User: The target is an MBG domain-containing protein from Pseudomonas aeruginosa, possibly just one domain of it, and the binder is a nanobody. Where on the target does it sit?

Target sequence: ALLNVIADAKTKVYGDADPSLTYQVSGLKNGDTAGAVLNGGSLSRVAGENVGVYGINQGDLALNSGNYDLSYQGNNLTSA

Starting nanobody: EVQLVESGGGLVQPGGSLRLSCAASGFTFSTSGMAWFRQAPGKEREGVSGILTINGATYYADSVKGRFTISSDNAKNTVYLQMNSLRPEDTAVYYCARNSNDGAITLDEKDYDYWGKGTLVTVSS

Predicted structure:
Amino acid sequence: ALLNVIADAKTKVYGDADPSLTYQVSGLKNGDTAGAVLNGGSLSRVAGENVGVYGINQGDLALNSGNYDLSYQGNNLTSA
Amino acid sequence: EVQLVESGGGLVQPGGSLRLSCAASGFTFSTSGMAWFRQAPGKEREGVSGILTINGATYYADSVKGRFTISSDNAKNTVYLQMNSLRPEDTAVYYCARNSNDGAITLDEKDYDYWGKGTLVTVSS
Repeated sequence: ALLNVIADAKTKVYGDADPSLTYQVSGLKNGDTAGAVLNGGSLSRVAGENVGVYGINQGDLALNSGNYDLSYQGNNLTSA
Repeated sequence: EVQLVESGGGLVQPGGSLRLSCAASGFTFSTSGMAWFRQAPGKEREGVSGILTINGATYYADSVKGRFTISSDNAKNTVYLQMNSLRPEDTAVYYCARNSNDGAITLDEKDYDYWGKGTLVTVSS
């Protein structure tokens, strides 16, 4: 089955700490939970502190189940 | 070898429009942070606009917001800058650049590792 993980868009003000990176999960089957199917890993983002736009990557988030194929859709952290 | 080749510069009257192109080769274009910079005579090079080619996210310097539009065509490995409502202060050599970090765009030239040779835009009556 296809499991979709879609990163949430994030923003910050230049000089502030990064917000926590979050995502949405869809495509769970048979009453499975995201916590059981995923490994508890974290998203990451492209390094940099300058004002700009930085991609949010899958990081070490991965499947913890052989019943799914993972589709990751990234998003962006905008520093303004 | 990374190559960035700008074109589309020229002489235009105030209020006019130009479209710049940057043809890219020698790297994976579809997952890149690409930007336009410009340098007027006697001034420091400044960032104009950037685009993340993977998803189309853009960033603009305040001085060009609403007048310039950056875009990309991943099938052609090309970045465009549509410049409308041109003013004399837009006169500069315009450079295409690639961010050293895939997936980032900034307006700080130190974040860019490859540069084109530039194309001259002159806005004068």

Model: The site includes the target's loop residues V46, A47, N50 and V51, and its strand residues G52 to G55 and N76. Numbering is sequential along each chain, with no antibody scheme. All structures and binding outcomes here are predictions, with no measurements behind them.

User: What does the starting design touch?

Model: In CDR3, binder G103 and I105 form backbone hydrogen bonds with target G55 and V53, and the I105 side chain rests on V53. Binder A104 lies against target Y54, and T106 against Y54 and N50. Binder N101 hydrogen-bonds to the backbone of target A47, and D108 and D111 to target N50. In CDR2, binder N55 hydrogen-bonds to target N76, while Y59 covers target V51 and V53.

This design is the first baseline. Each mutation is made in the binder and compared with the baseline, meaning the best design so far.

User: Tell me if I105K compromises binding.

Model: Yes, predicted binding is severely compromised. Binder I105 meets target V53 through both backbone and side chain, and with lysine the nanobody has no reliable placement. A charged, flexible side chain is probably a poor partner for that hydrophobic valine.

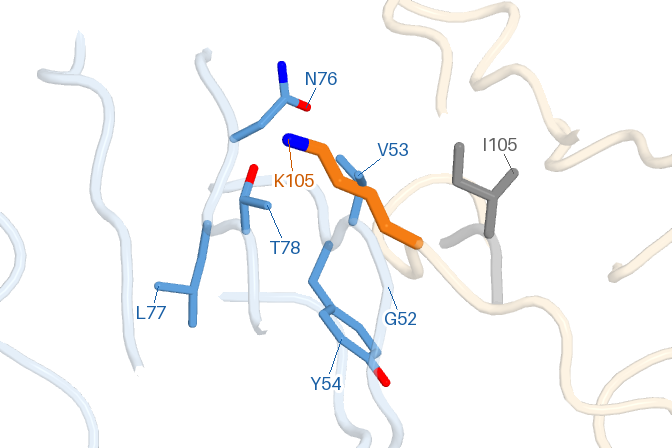
I105K overlaid on the baseline pose near target V53, Y54 and N76, with the old side chain gray, the new one orange and target residues blue. Each close-up shows one of several predicted models, with close polar atoms joined by dashes; the discussion ignores those that don't recur across predictions.

User: If you tried L52I, N55K and I105V together, what would you anticipate?

Model: A predicted decline. In the baseline, binder L52 grazes target V53 and N76, N55 bonds to N76, and I105 rests on V53. The new design has no dependable pose, and with all of these changed at once, none can be singled out.

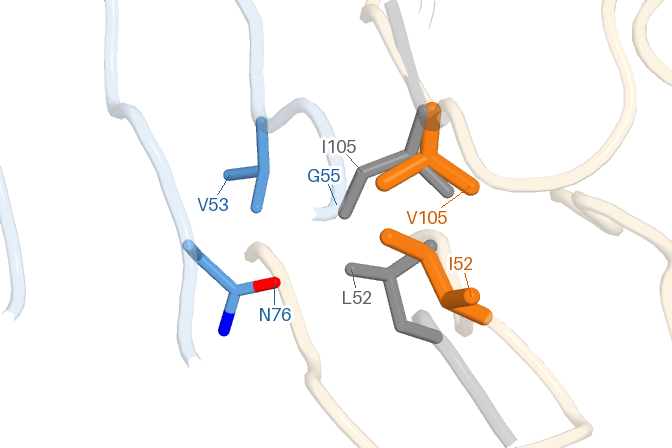
I105V and L52I near target V53, G55 and N76.

User: Is the D111N variant worth pursuing?

Model: No, it is predicted to bind worse. Binder D111 hydrogen-bonds to target N50, and with asparagine the binding mode becomes uncertain. The side chains are similar in size, so the charged carboxylate, a stronger hydrogen-bond acceptor, may be what matters.

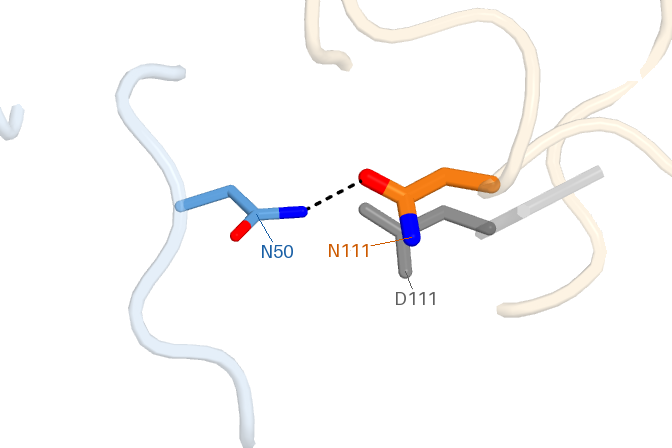
D111N beside target N50.

User: What's the likely effect of I105L?

Model: A predicted loss in binding. Leucine is as hydrophobic as isoleucine, yet the clear pose against target V53 is lost. Shape seems to count too: isoleucine branches next to the backbone, which suits an extended strand and may fit V53 more closely.

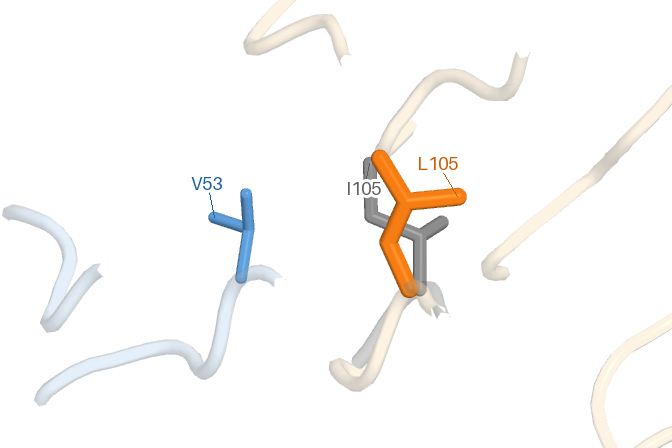
I105L beside target V53.

User: Is Y59L likely to make the binder stickier?

Model: Yes, it is predicted to be stickier, and it becomes the baseline. Binder Y59 lies across target V51 and V53, whereas leucine only brushes G52. Reduced contact doesn't explain a gain, though a smaller side chain might let the neighboring loops settle better.

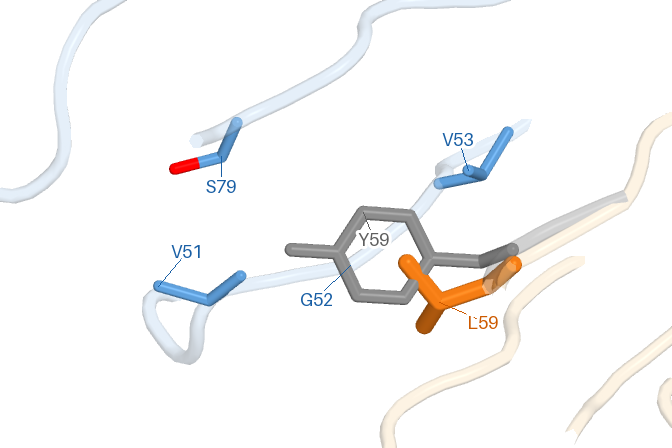
Y59L near target V51, G52 and V53.

User: Would the binder bind better or worse after A57K?

Model: Much worse, according to the prediction. Binder A57 just reaches target V53 and N76, and the lysine design finds no convincing pose. There may be too little room here for a long, charged side chain.

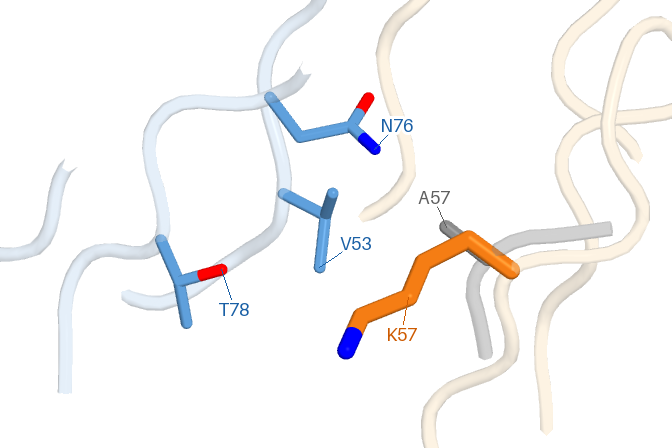
A57K near target V53, N76 and T78.

User: Tell me if K110S compromises binding.

Model: It doesn't; it strengthens predicted binding and joins Y59L in the baseline. Neither lysine nor serine at this CDR3 position touches the target consistently, so the contacts offer no explanation. An indirect effect on the loop, next to binder D111, is possible.

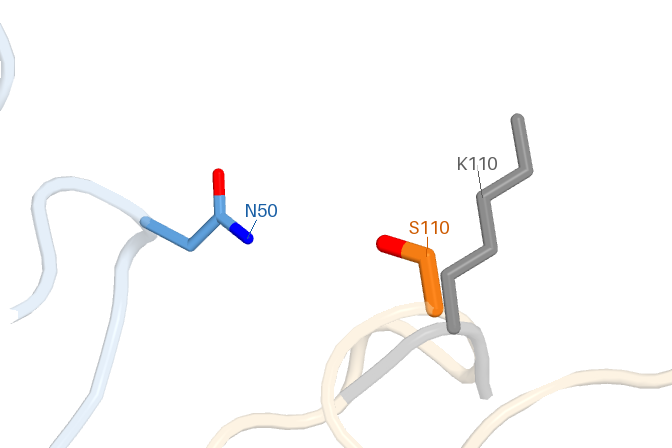
K110S with target N50 nearby.

User: What would you anticipate from L59I with L107V?

Model: A decline in predicted binding. Binder position 59 trades a faint contact with target G52 for one with V53. Position 107 goes from grazing target V51 to forming a backbone hydrogen bond with it, and binder T106 gains packing against target Y54. These added contacts don't account for the decline, and either mutation could be responsible.

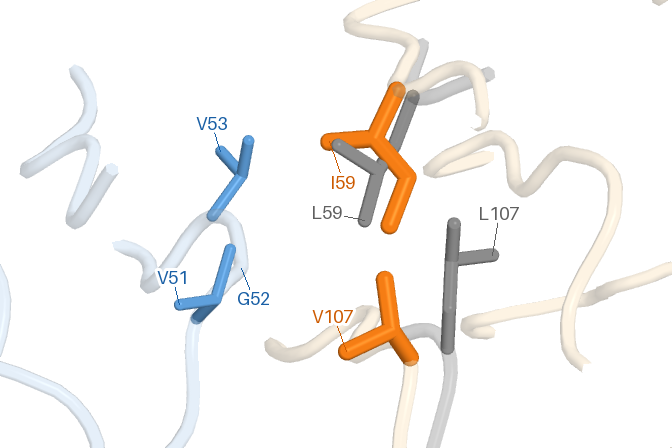
L107V and L59I near target V51, G52 and V53.

User: Is a design with S32A, N55R and N101T worth pursuing?

Model: Yes, it is predicted to bind better, and all three enter the baseline. Binder R55 gives up the asparagine's bond to target N76, but lies along G74 and N75 and hydrogen-bonds to the N75 backbone. Binder T101 only skims target V46 and A47, where asparagine packs against the first and bonds to the second. Position 32, in CDR1, has no stable contact either way. The arginine's reach is a plausible contributor, but its effect isn't isolated.

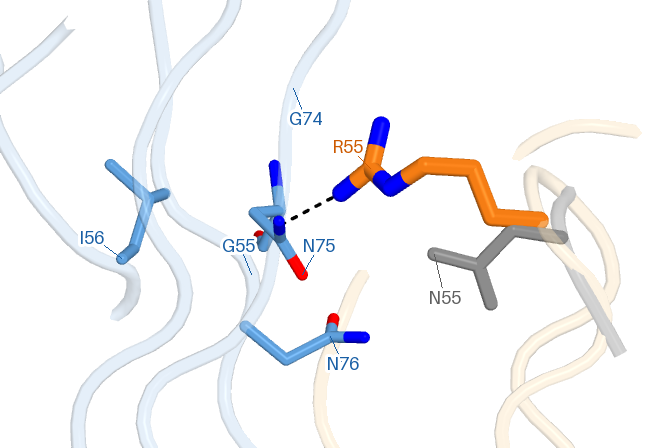
N55R near target G74, N75 and N76.

User: What's the likely effect of L52S?

Model: A large predicted loss. In this baseline, binder L52 packs against target V53, while serine makes no lasting contact. Binder R55 also loses its packing and hydrogen bond with target N75. The leucine probably both covers V53 and steadies CDR2, which a small polar residue would do poorly.

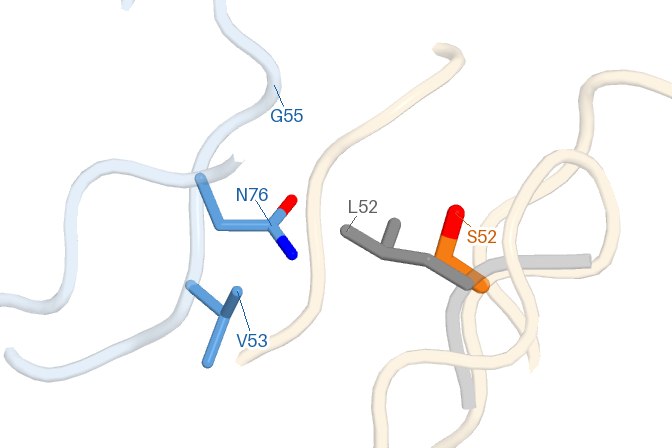
L52S near target V53, G55 and N76.

User: Is R55W likely to make the binder stickier?

Model: No, the prediction is less sticky. Tryptophan lies against target Q73 and G74, but lacks the arginine's packing and backbone hydrogen bond at N75. A broad aromatic surface apparently doesn't make up for that polar contact.

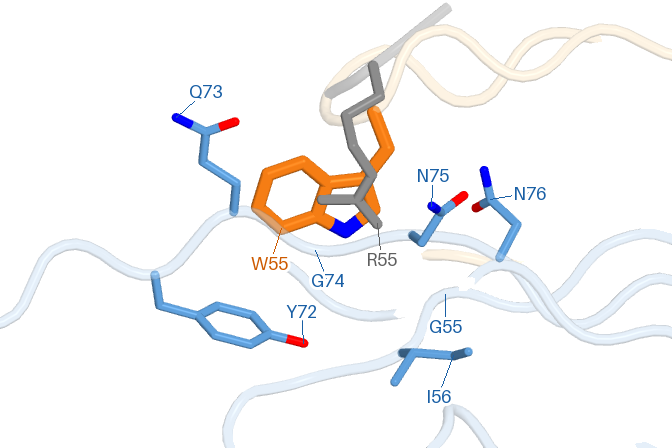
R55W near target Q73, G74 and N75.

User: Would it bind better or worse after L59K and D102Y?

Model: It is expected to bind far worse. Binder K59 brushes target V51 as well as G52, position 102 barely reaches target V46 before or after, and binder R55 stops packing against target N75. Such modest contact changes don't explain so large a drop. Together the mutations make the binder more positive, but whether that matters is unclear.

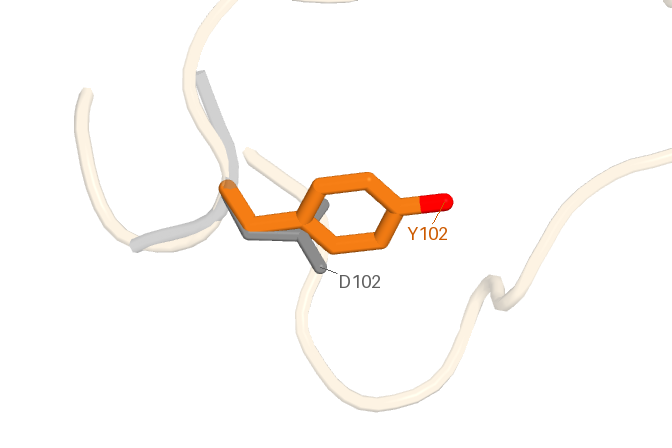
D102Y, with no target residue close enough to be drawn.

User: Tell me if R55K with A104E compromises binding.

Model: Yes, heavily, in the prediction. Binder R55 engages target G74 and N75, and A104 sits against target Y54, but the new design has no trustworthy pose. Glutamate may crowd the tyrosine, or lysine may not reproduce the arginine's hydrogen bonding; the two can't be separated here.

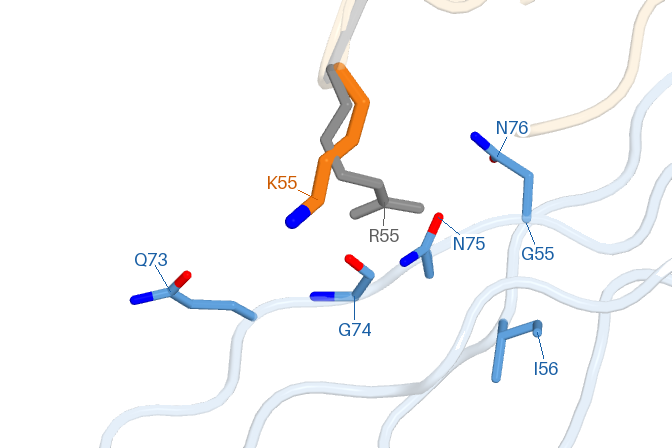
R55K overlaid on the baseline pose near target G74, N75 and N76.

User: If you tried G103R and D108G, what would you anticipate?

Model: A predicted decline. Binder R103 keeps the backbone bond to target G55, but G108 loses the aspartate's light contact with target N50. Binder R55 also loses its bond and packing at target N75. Added bulk at 103 could disturb CDR2, and glycine at 108 could loosen CDR3.

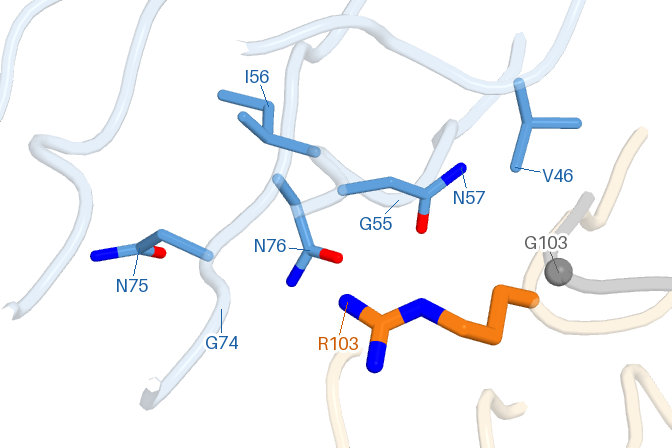
G103R near target V46, G55 and N75.

User: Is the combination of L52F, R55V and I105W worth pursuing?

Model: No, it is predicted to bind much worse, with no clear pose. Binder L52 and I105 both rest on target V53, and larger aromatic rings may overfill that space. Valine at binder position 55 also has no side-chain donor for the target N75 backbone. Any of these could contribute.

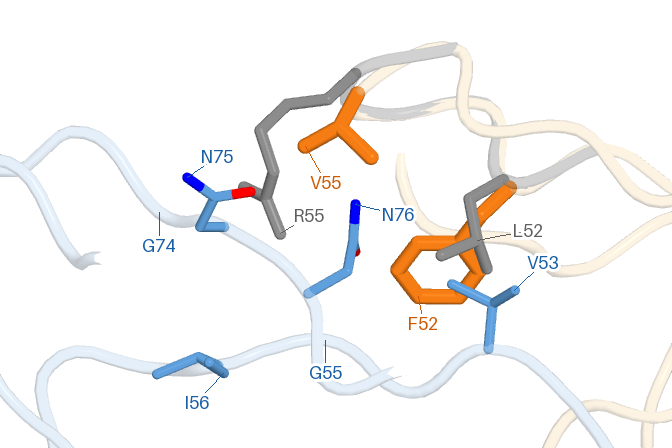
R55V and L52F overlaid on the baseline pose near target V53, G74 and N75.

User: What's the likely effect of R55S, G103F and T106Y?

Model: A large loss in predicted binding, and the placement becomes unreliable. In the baseline, binder R55 reaches target G74 and N75, G103 pairs with target G55, and T106 lightly touches target N50, V51, G52 and Y54. New rings may crowd this close-fitting stretch of CDR3, though the shorter serine could also be responsible.

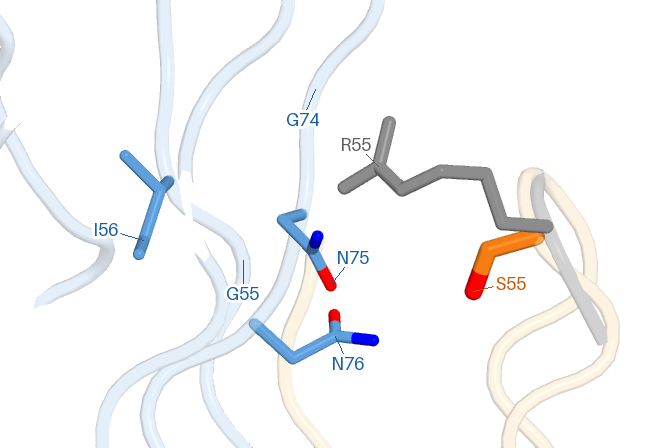
R55S overlaid on the baseline pose near target G74, N75 and N76.

User: Is G103T likely to make the binder stickier?

Model: No, it is predicted to be less sticky. The backbone hydrogen bond to target G55 survives, so the contacts don't show why. Glycine's small size or conformational freedom may suit this close approach, consistent with the designs carrying arginine or phenylalanine here.

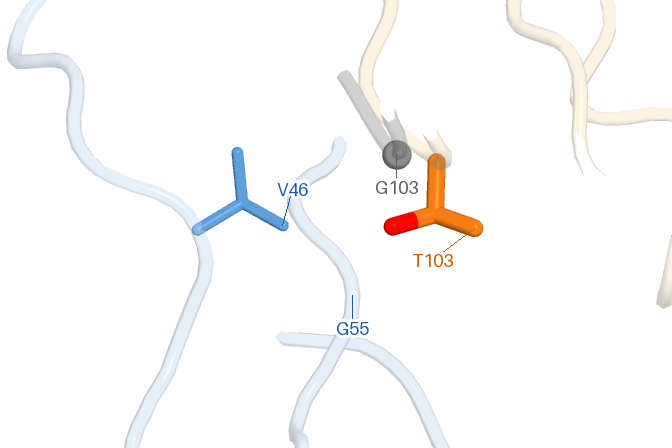
G103T near target V46 and G55.

User: Would it bind better or worse after R55D and T101Q?

Model: Better, by prediction, and this becomes the baseline. Binder D55 leaves target G74 and N75 and hydrogen-bonds to N76, as the original asparagine does. Binder Q101 replaces the threonine's faint contacts with packing against target V46 and a hydrogen bond to the A47 backbone. Binder D108 also gains packing against target N50. Neither mutation can take sole credit, but position 55 evidently need not be positively charged.

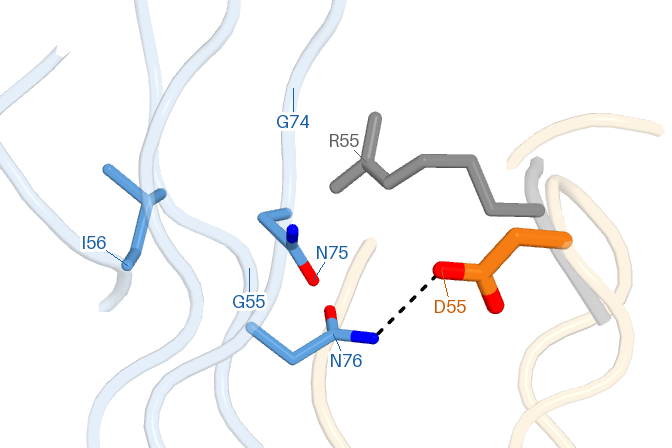
R55D near target G74, N75 and N76.

User: Tell me if D108E compromises binding.

Model: No, predicted binding is about the same, and the baseline keeps D108. Glutamate still packs against target N50 but lacks the aspartate's hydrogen bond to it. That bond seems dispensable, at least while the charge and packing remain.

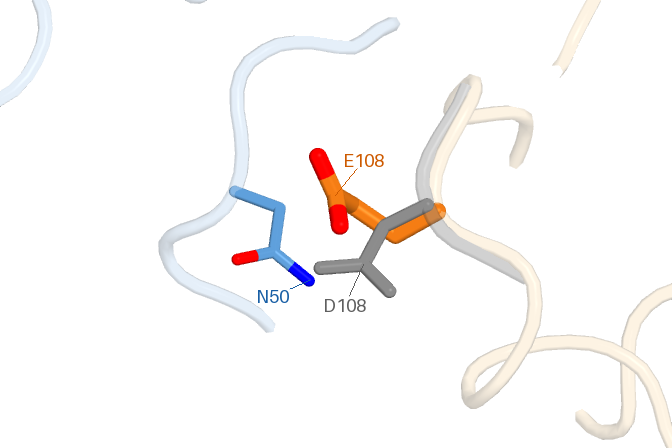
D108E beside target N50.

User: Which design is best overall?

Model: The one carrying S32A, N55D, Y59L, N101Q and K110S relative to the start. It is predicted to bind far better than the starting nanobody, and its interface is modelled with confidence.

Final nanobody: EVQLVESGGGLVQPGGSLRLSCAASGFTFSTAGMAWFRQAPGKEREGVSGILTIDGATLYADSVKGRFTISSDNAKNTVYLQMNSLRPEDTAVYYCARNSQDGAITLDESDYDYWGKGTLVTVSS

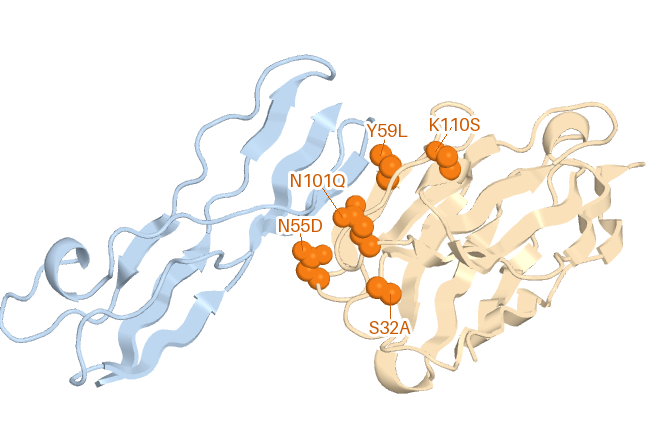
The whole final complex, with the target pale blue, the binder pale orange and side chains that differ from the start as orange spheres.

User: So what does this target want from a binder?

Model: The predictions favor a CDR3 that pairs backbone to backbone with target V53 and G55, with glycine at binder position 103 and isoleucine at 105. Binder I105 and L52 give target V53 hydrophobic cover, and even leucine at 105 falls short. The best design also keeps the compact A104 against target Y54 and T106 against target N50.

Around that core, they favor hydrogen-bonding side chains. Binder D111 bonds to target N50 and fares better than asparagine, while position 108 accepts either aspartate or glutamate. Binder D55 and Q101, favored as a pair, reach target N76 and the A47 backbone. Leucine is preferred to tyrosine at binder position 59, and serine to lysine at 110, for reasons the contacts leave open.

The predictions argue against lysine at binder position 57 or 105, serine at 52, tryptophan at 55 and replacing G103. Designs that add aromatic bulk to CDR3 also fare poorly, although each carries other mutations too.